# A minibinder against an FMN-binding negative transcriptional regulator

The binder covers a mostly helical surface near the C-terminus of its target, an FMN-binding negative transcriptional regulator from Pseudomonadota, along with a short stretch from mid-chain. Hydrophobic side chains lie there among lysines and glutamates.

Target: MHIPSDYEIKDKAIIAAFMQQYPFAQVVCAGDTFPIVNHMPLLYDAEQHCLWGHLAKNNPDLNQLTNSRITVVFSGTHGYISPDWYEKTGVPTWNYQAVHVTGTCHIDTSEKITQKIVDELSELHQKSLGLSWVNDYNPAMLSAIVALKIDIHDMRCQFKLSQDRSAIDRKNVIIALQENGQPELAEAMKQAFKL

Starting binder, 90 residues: GGGGRMKDRPLTEEQKVELVKDLFMLAENYVEYAKAAARGSEEGRAKAEKTWRDIEEYIAALRRQAPPELLLRLIARAAPEYEEDKAREQ

Predicted structure:
């Protein structure tokens, strides 16, 4: 991923928080003819410097994922930015946030590890919604899934949030996004420019 | 209007208050960058110059949106809101 220097985020705490906020990722690996993409939530483990997920044992991509080099994409907020929102001249563009992770993917068939990952993902998302479901699913269902571990080689993060525009242009964009039903992107811009 | 430019449309009072709160933040940042510049920081000097230009542009935008008597009322409203916002972020 090419990242202009003005848009690159190198602060590992910000990158970790981003993956926690947007855990539903795309896992991309080589296929026989075309790249293969799998969608799944992933947990970042800072101590092991890895990502954890799970997928079905009958997923046809399992053999391509095992011991493979992969790219993972975490996507945040995004939207179209009109030059009509600027005080000064500009061009149409898109703002967006993304993290790309490169690494090596490993599949673990241990039901014990799989249960741990499923429980942690479920608990995290239940808690974030203020919900109280407890793990009472049929344990035999765990035999149908495997754990996925991605050992991280590199993490790159791009926040393209109009950093090249003046402060008043960025404020006008925030106002326009709020008025046009894009409050998440507006909030991302507000947070970036408080600093 | 035909242009569709943001600068040509009236802002709401709430949006004007937000611009004034932004101006307070820019002024505070300018003071910190100016202190760093006085200590010899090239990065501090560059940031101070950029922040001053941002302040100038914000003032120009507010002048287009508010006559002086309205601007005074907006400042009086924005100041306590800005302080509350800062306290909430700590």
């Amino acid at each position: 991923m090419h990242i202009p220097s003005d848009y690159e985020i190198k602060d590992k705490a910000i990158i970790a928080a981003f993956m926690q906020q947007y855990p539903f990722a795309q896992v991309v690996c080589a296929g026989d003819t075309f790249p293969i993409v799998n969608h799944m939530p992933l947990l970042y483990d800072a101590e092991q410097h890895c990502l954890w997920g799970h997928l079905a044992k009958n997923n046809p991509d399992l053999n391509q994922l095992t011991n493979s080099r992969i790219t993972v994409v975490f996507s945040g907020t995004h939207g179209y930015i009109s030059p009509d929102w600027y005080e000064k001249t500009g061009v149409p563009t898109w703002n967006y946030q993304a993290v790309h992770v490169t690494g090596t993917c490993h599949i673990d068939t241990s039901e014990k590890i799989t249960q741990k990952i499923v429980d942690e993902l479920s608990e995290l998302h239940q808690k974030s919604l203020g919900l109280s479901w407890v793990n009472d699913y049929n344990p035999a269902m765990l035999s149908a899934i495997v754990a996925l571990k991605i050992d991280i080689h590199d993490m790159r993060c791009q926040f393209k949030l109009s950093q090249d525009r003046s402060a008043i242009d960025r404020k006008n964009v925030i106002i326009a996004l709020q008025e046009n039903g894009q409050p998440e992107l507006a909030e991302a811009m507000k947070q970036a420019f408080k600093l | 209007g035909g242009g569709g430019r943001m600068k040509d449309r009236p802002l709401t009072e709430e949006q004007k208050v937000e611009l004034v709160k932004d101006l307070f933040m820019l002024a505070e940042n300018y003071v910190e960058y100016a202190k760093a510049a006085a200590r010899g920081s090239e990065e501090g000097r560059a940031k101070a110059e950029k922040t001053w230009r941002d302040i100038e542009e914000y003032i120009a935008a507010l002048r287009r949106q508010a006559p002086p008597e309205l601007l005074l009322r907006l400042i009086a409203r924005a100041a306590p809101e800005y302080e509350e916002d800062k306290a909430r972020e700590q």

Every structure and effect on binding described here comes from computation, not experiment. Each candidate is made from, and compared with, the template, the best design so far.

## p.Arg5His

In the binder's N-terminal loop, p.Arg5His leaves the ranking about the same. Arginine hydrogen-bonds to the backbone of target Tyr86 and Glu87, whereas histidine reaches only Tyr86. The bond to Glu87 appears dispensable.

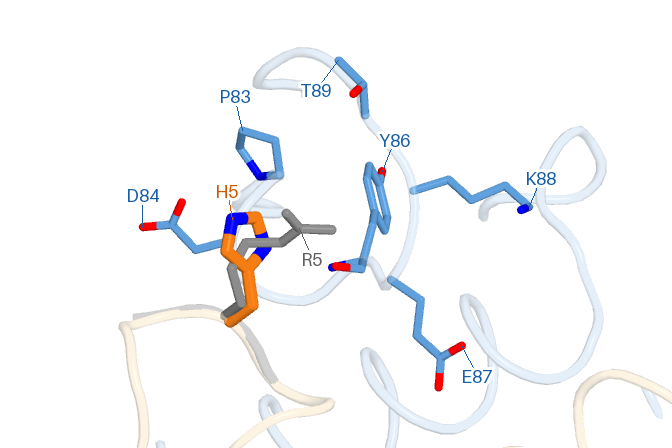
p.Arg5His near target Tyr86 and Glu87, with the old side chain gray, the new one orange and target residues blue. These views use one predicted model apiece and draw its polar contacts as dashes; the description keeps to bonds found in a majority of the models.

## p.Asp22Phe

The helix 1 edit p.Asp22Phe ranks level with the template. Aspartate's salt bridge to target Lys171 gives way to phenylalanine packing against Lys171, Ile174 and Phe193. Binder Leu19 and Leu26 gain contacts, while Glu57 leaves target Ile168. The added hydrophobic contact may simply offset the losses.

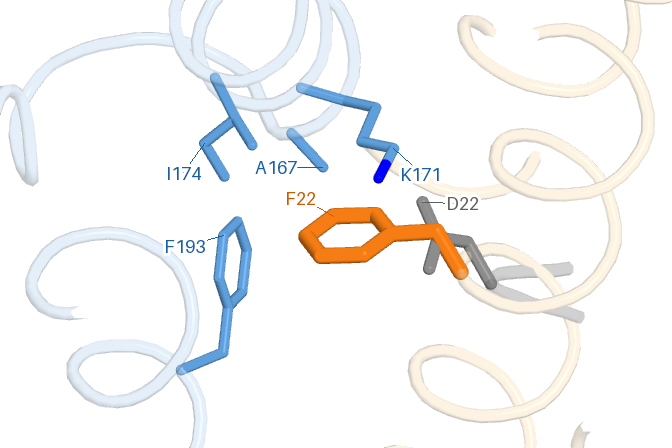
p.Asp22Phe with target Ala167, Lys171, Ile174 and Phe193.

## p.Met6Arg

No real change in binding is predicted for p.Met6Arg. This loop methionine lies against target Trp85, Asn172 and Ala176 and shares a backbone hydrogen bond with Asp84; arginine only grazes Asp84. The contacts do not explain why so much is lost so cheaply.

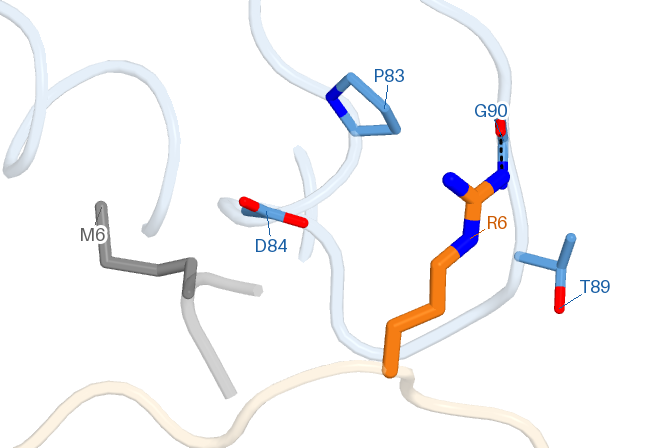
p.Met6Arg, with the old binder overlaid on the new pose, near target Pro83, Asp84, Thr89 and Gly90.

## p.Glu57Val

On helix 2, p.Glu57Val is predicted to weaken binding. Glutamate forms a salt bridge with target Lys88, hydrogen-bonds to Ser166 and rests on Ile168. The valine candidate cannot be placed reliably, so any reason is tentative, but a short, β-branched side chain lacks that polar reach and suits a helix poorly.

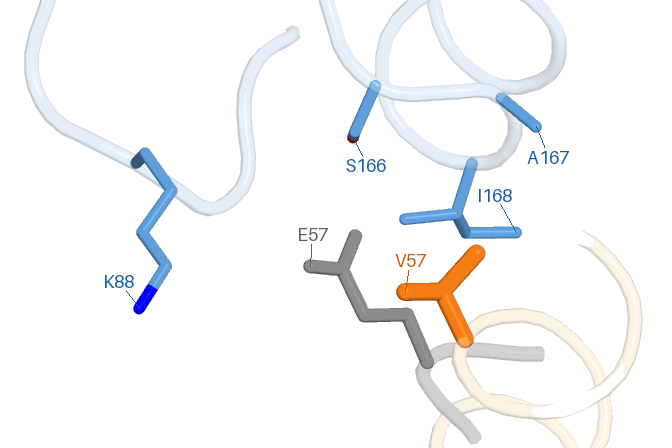
p.Glu57Val with target Lys88, Ser166, Ala167 and Ile168.

## p.Tyr58Ala

The candidate carrying p.Tyr58Ala ranks far worse. Tyrosine extends from helix 2 across target Ala167, Ile168 and Lys171, and with alanine no dependable binding arrangement emerges. A methyl group presumably cannot replace the broad face of the ring.

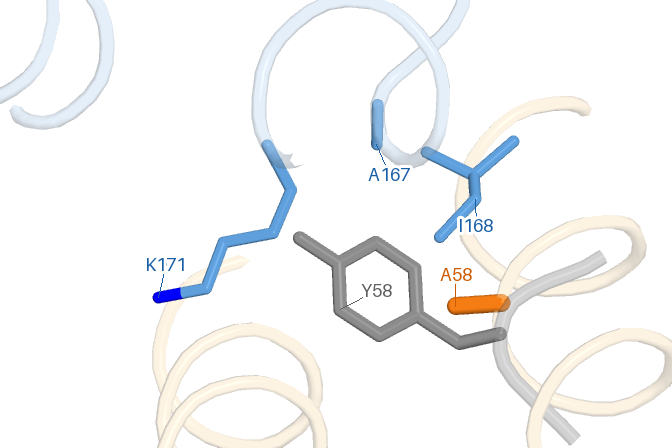
p.Tyr58Ala with target Ala167, Ile168 and Lys171.

## p.Glu57Gln

With p.Glu57Gln, the ranking holds steady. Glutamine retains the hydrogen bond to target Ser166 and the contact with Ile168, but gives up the Lys88 salt bridge. Loss of charge alone is therefore unlikely to explain the valine result.

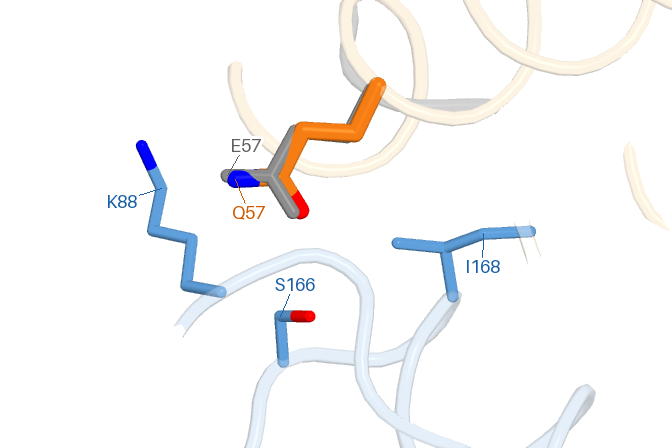
p.Glu57Gln with target Lys88, Ser166 and Ile168.

## p.Glu18Asp

Shortening a helix 1 side chain through p.Glu18Asp makes no appreciable difference to the ranking. Both acids pair with target Lys171, whose flexibility probably absorbs the missing methylene.

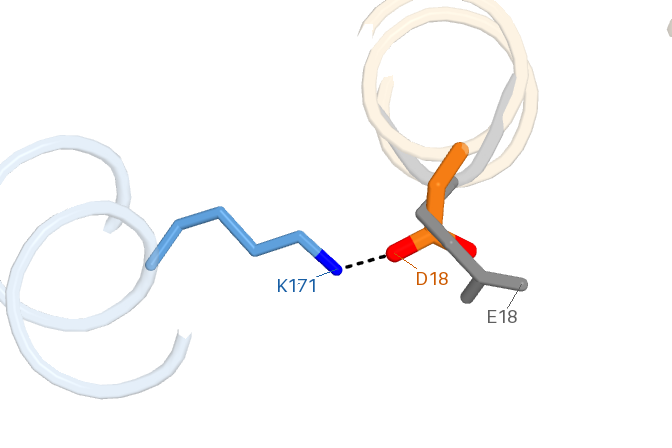
p.Glu18Asp with target Lys171.

## p.Glu89Leu

On helix 3, p.Glu89Leu ranks much like the template. The salt bridge to target Lys194 disappears, and leucine finds no lasting partner. Binder Asp54 also loses its hydrogen bond to the backbone of target Ala167. Neither interaction seems essential.

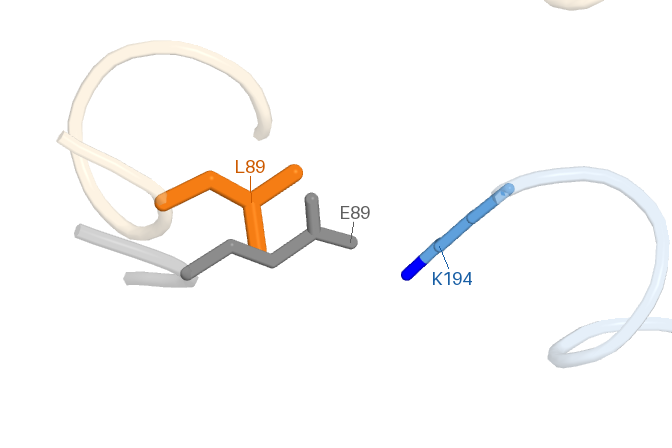
p.Glu89Leu with target Lys194.

## p.Lys7Val

Predicted binding is essentially unchanged by p.Lys7Val. The loop lysine leans on target Glu87 without forming a salt bridge, so a hydrocarbon side chain can plausibly do the same job. Valine keeps that contact and adds Asn172, to no evident benefit.

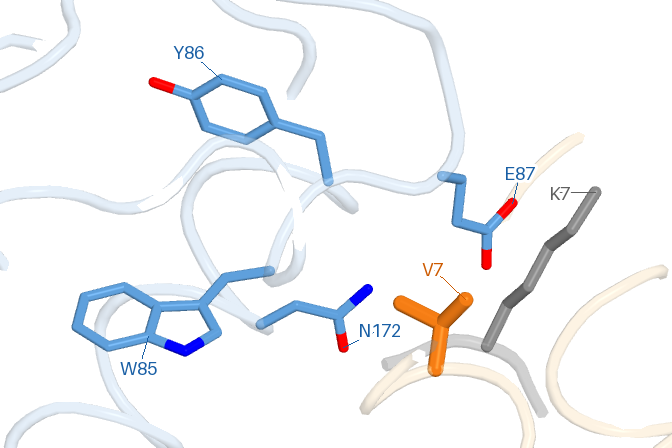
p.Lys7Val with target Trp85, Tyr86, Glu87 and Asn172.

## p.Glu57His

The p.Glu57His candidate ties with the template. Histidine stays against target Ile168 but drops glutamate's links to Lys88 and Ser166, and binder Glu89 loses its bridge to target Lys194. Glutamate, glutamine and histidine all reach Ile168, suggesting that this packing, or helix compatibility, matters more than any particular polar bond.

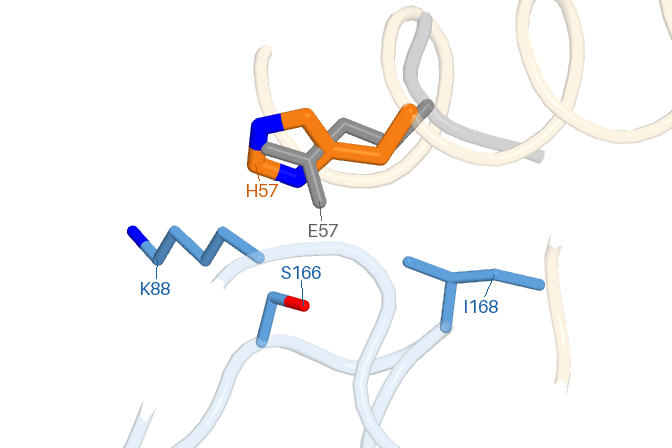
p.Glu57His with target Lys88, Ser166 and Ile168.

## p.Leu11Val

Just before helix 1, p.Leu11Val ranks worse. Leucine only brushes target Ile175, and valine makes no persistent contact. So slight a loss hardly explains the result; leucine may also help position the binder's own loop.

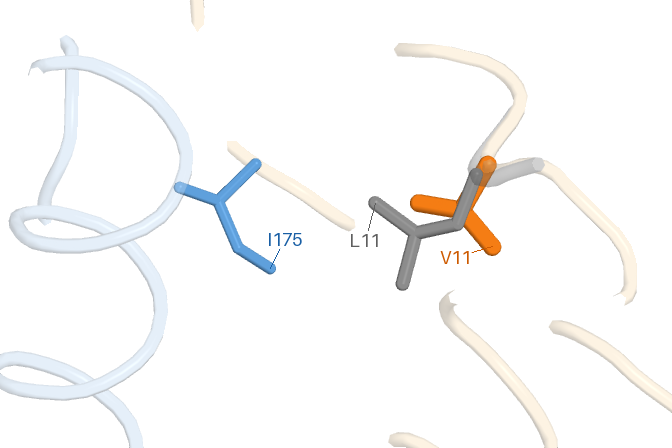
p.Leu11Val with target Ile175.

## p.Ala61Leu

The helix 2 edit p.Ala61Leu ranks far better and becomes the template. Both residues touch target Ile168, but leucine offers more hydrophobic surface and probably fills the space more completely.

Contacts change elsewhere too. Binder Asp22 gains a salt bridge to target Lys190, Leu26 meets Phe193, and Asn29 meets Lys194. Meanwhile Asp22 stops packing against Lys171, and the hydrogen bonds from Asp54 to Ala167 and Glu57 to Ser166 are lost. Some of the benefit may come from this reseating.

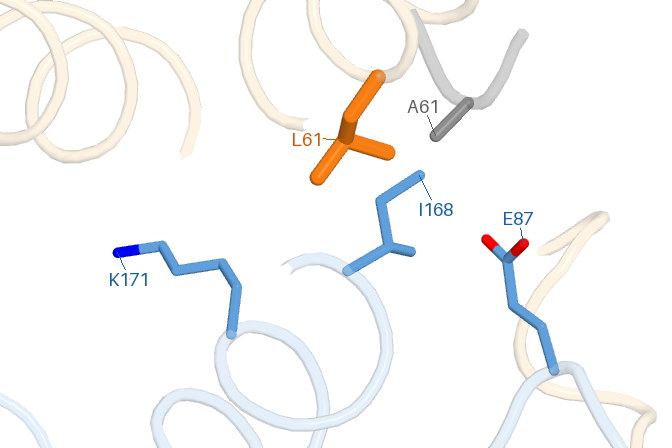
p.Ala61Leu with target Glu87, Ile168 and Lys171.

## p.Leu61Val

Against the new template, p.Leu61Val is predicted to weaken binding. Valine still touches target Ile168 and adds Glu87, but the binder shifts. Its Met6 and Gln15 gain contacts, while Lys7 leaves target Glu87, Leu11 leaves Ile175, and Asp22 loses the Lys190 bridge. Leucine's length and shape, beyond hydrophobicity alone, seem to matter.

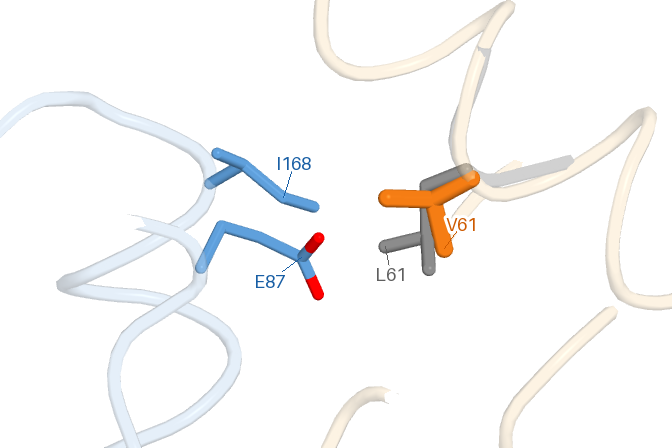
p.Leu61Val, with the old binder overlaid on the new pose, beside target Glu87 and Ile168.

## p.Gly4Val

Near the N-terminus, p.Gly4Val ranks neither better nor worse. Glycine skims target Pro83 and Tyr86, and valine skims Asp84. The position is probably too peripheral for added bulk to count.

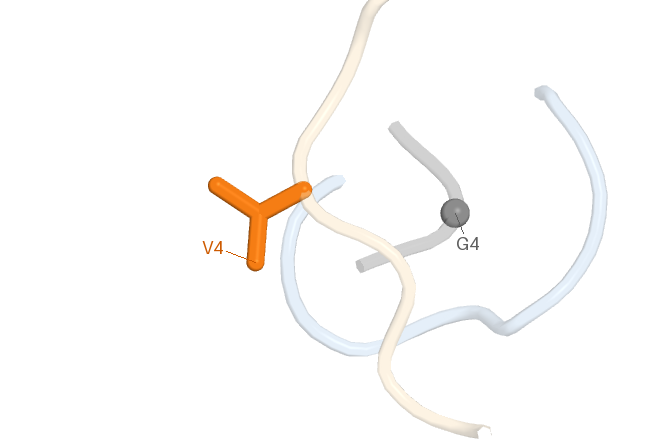
p.Gly4Val, with the old binder overlaid on the new pose and no target residue close enough to draw.

## p.Arg5Leu

The ranking is similarly indifferent to p.Arg5Leu. In this template, arginine makes only glancing contact with target Asp84 and Tyr86, and leucine has no stable partner. As with histidine, the side chain here appears to matter little.

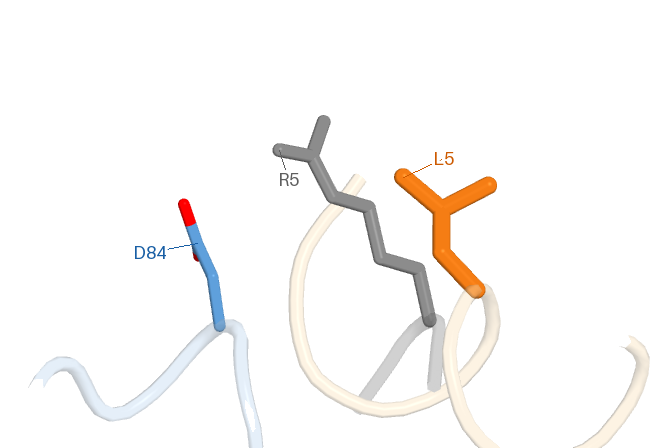
p.Arg5Leu with target Asp84.

## p.Tyr33His

On helix 1, p.Tyr33His is predicted to strengthen binding and is carried forward. Both rings hydrogen-bond to the backbone of target Lys194, but with histidine, neighboring binder Glu32 gains a salt bridge to that lysine. The smaller ring may allow the charges to approach each other.

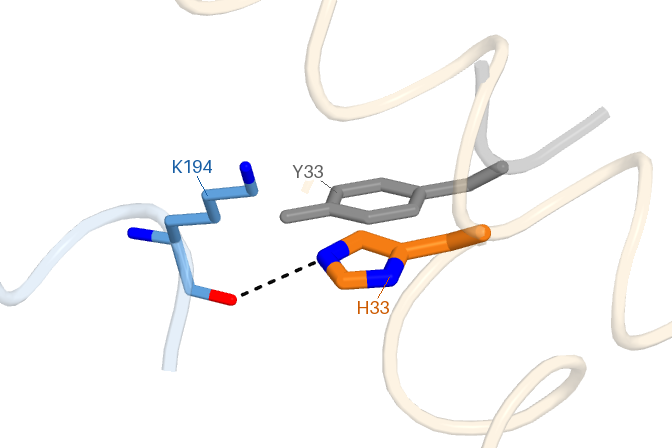
p.Tyr33His with target Lys194.

## The final design

The best design combines p.Ala61Leu and p.Tyr33His. It ranks far better than the start, and its interface is predicted with confidence.

Final binder: GGGGRMKDRPLTEEQKVELVKDLFMLAENYVEHAKAAARGSEEGRAKAEKTWRDIEEYIALLRRQAPPELLLRLIARAAPEYEEDKAREQ

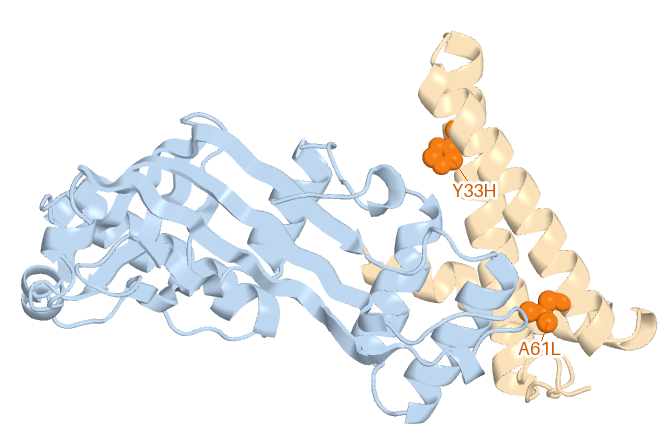
The final complex, with the target pale blue, the binder pale orange and the changed side chains as orange spheres.

## What this target wants

The predictions favor close packing by binder helix 2 around target Ala167, Ile168 and Lys171. That means a broad side chain such as tyrosine at binder position 58, leucine at 61, and a longer polar residue at 57, where charge is optional. Leucine is also preferred over valine at 11, beside target Ile175.

Along helix 1, the favored design has Leu26 against target Phe193, His33 and Glu32 engaging Lys194, and acids facing Lys171 and Lys190, although only some of these positions are varied here. Binder positions 4 to 7, 18, 22 and 89 tolerate the edits tried without gaining from them.

The changes to avoid, by these predictions, are alanine at 58, a return to alanine at 61, and valine at 11, 57 or 61. Overall, side-chain fit around target Ile168 appears to matter more than any single salt bridge.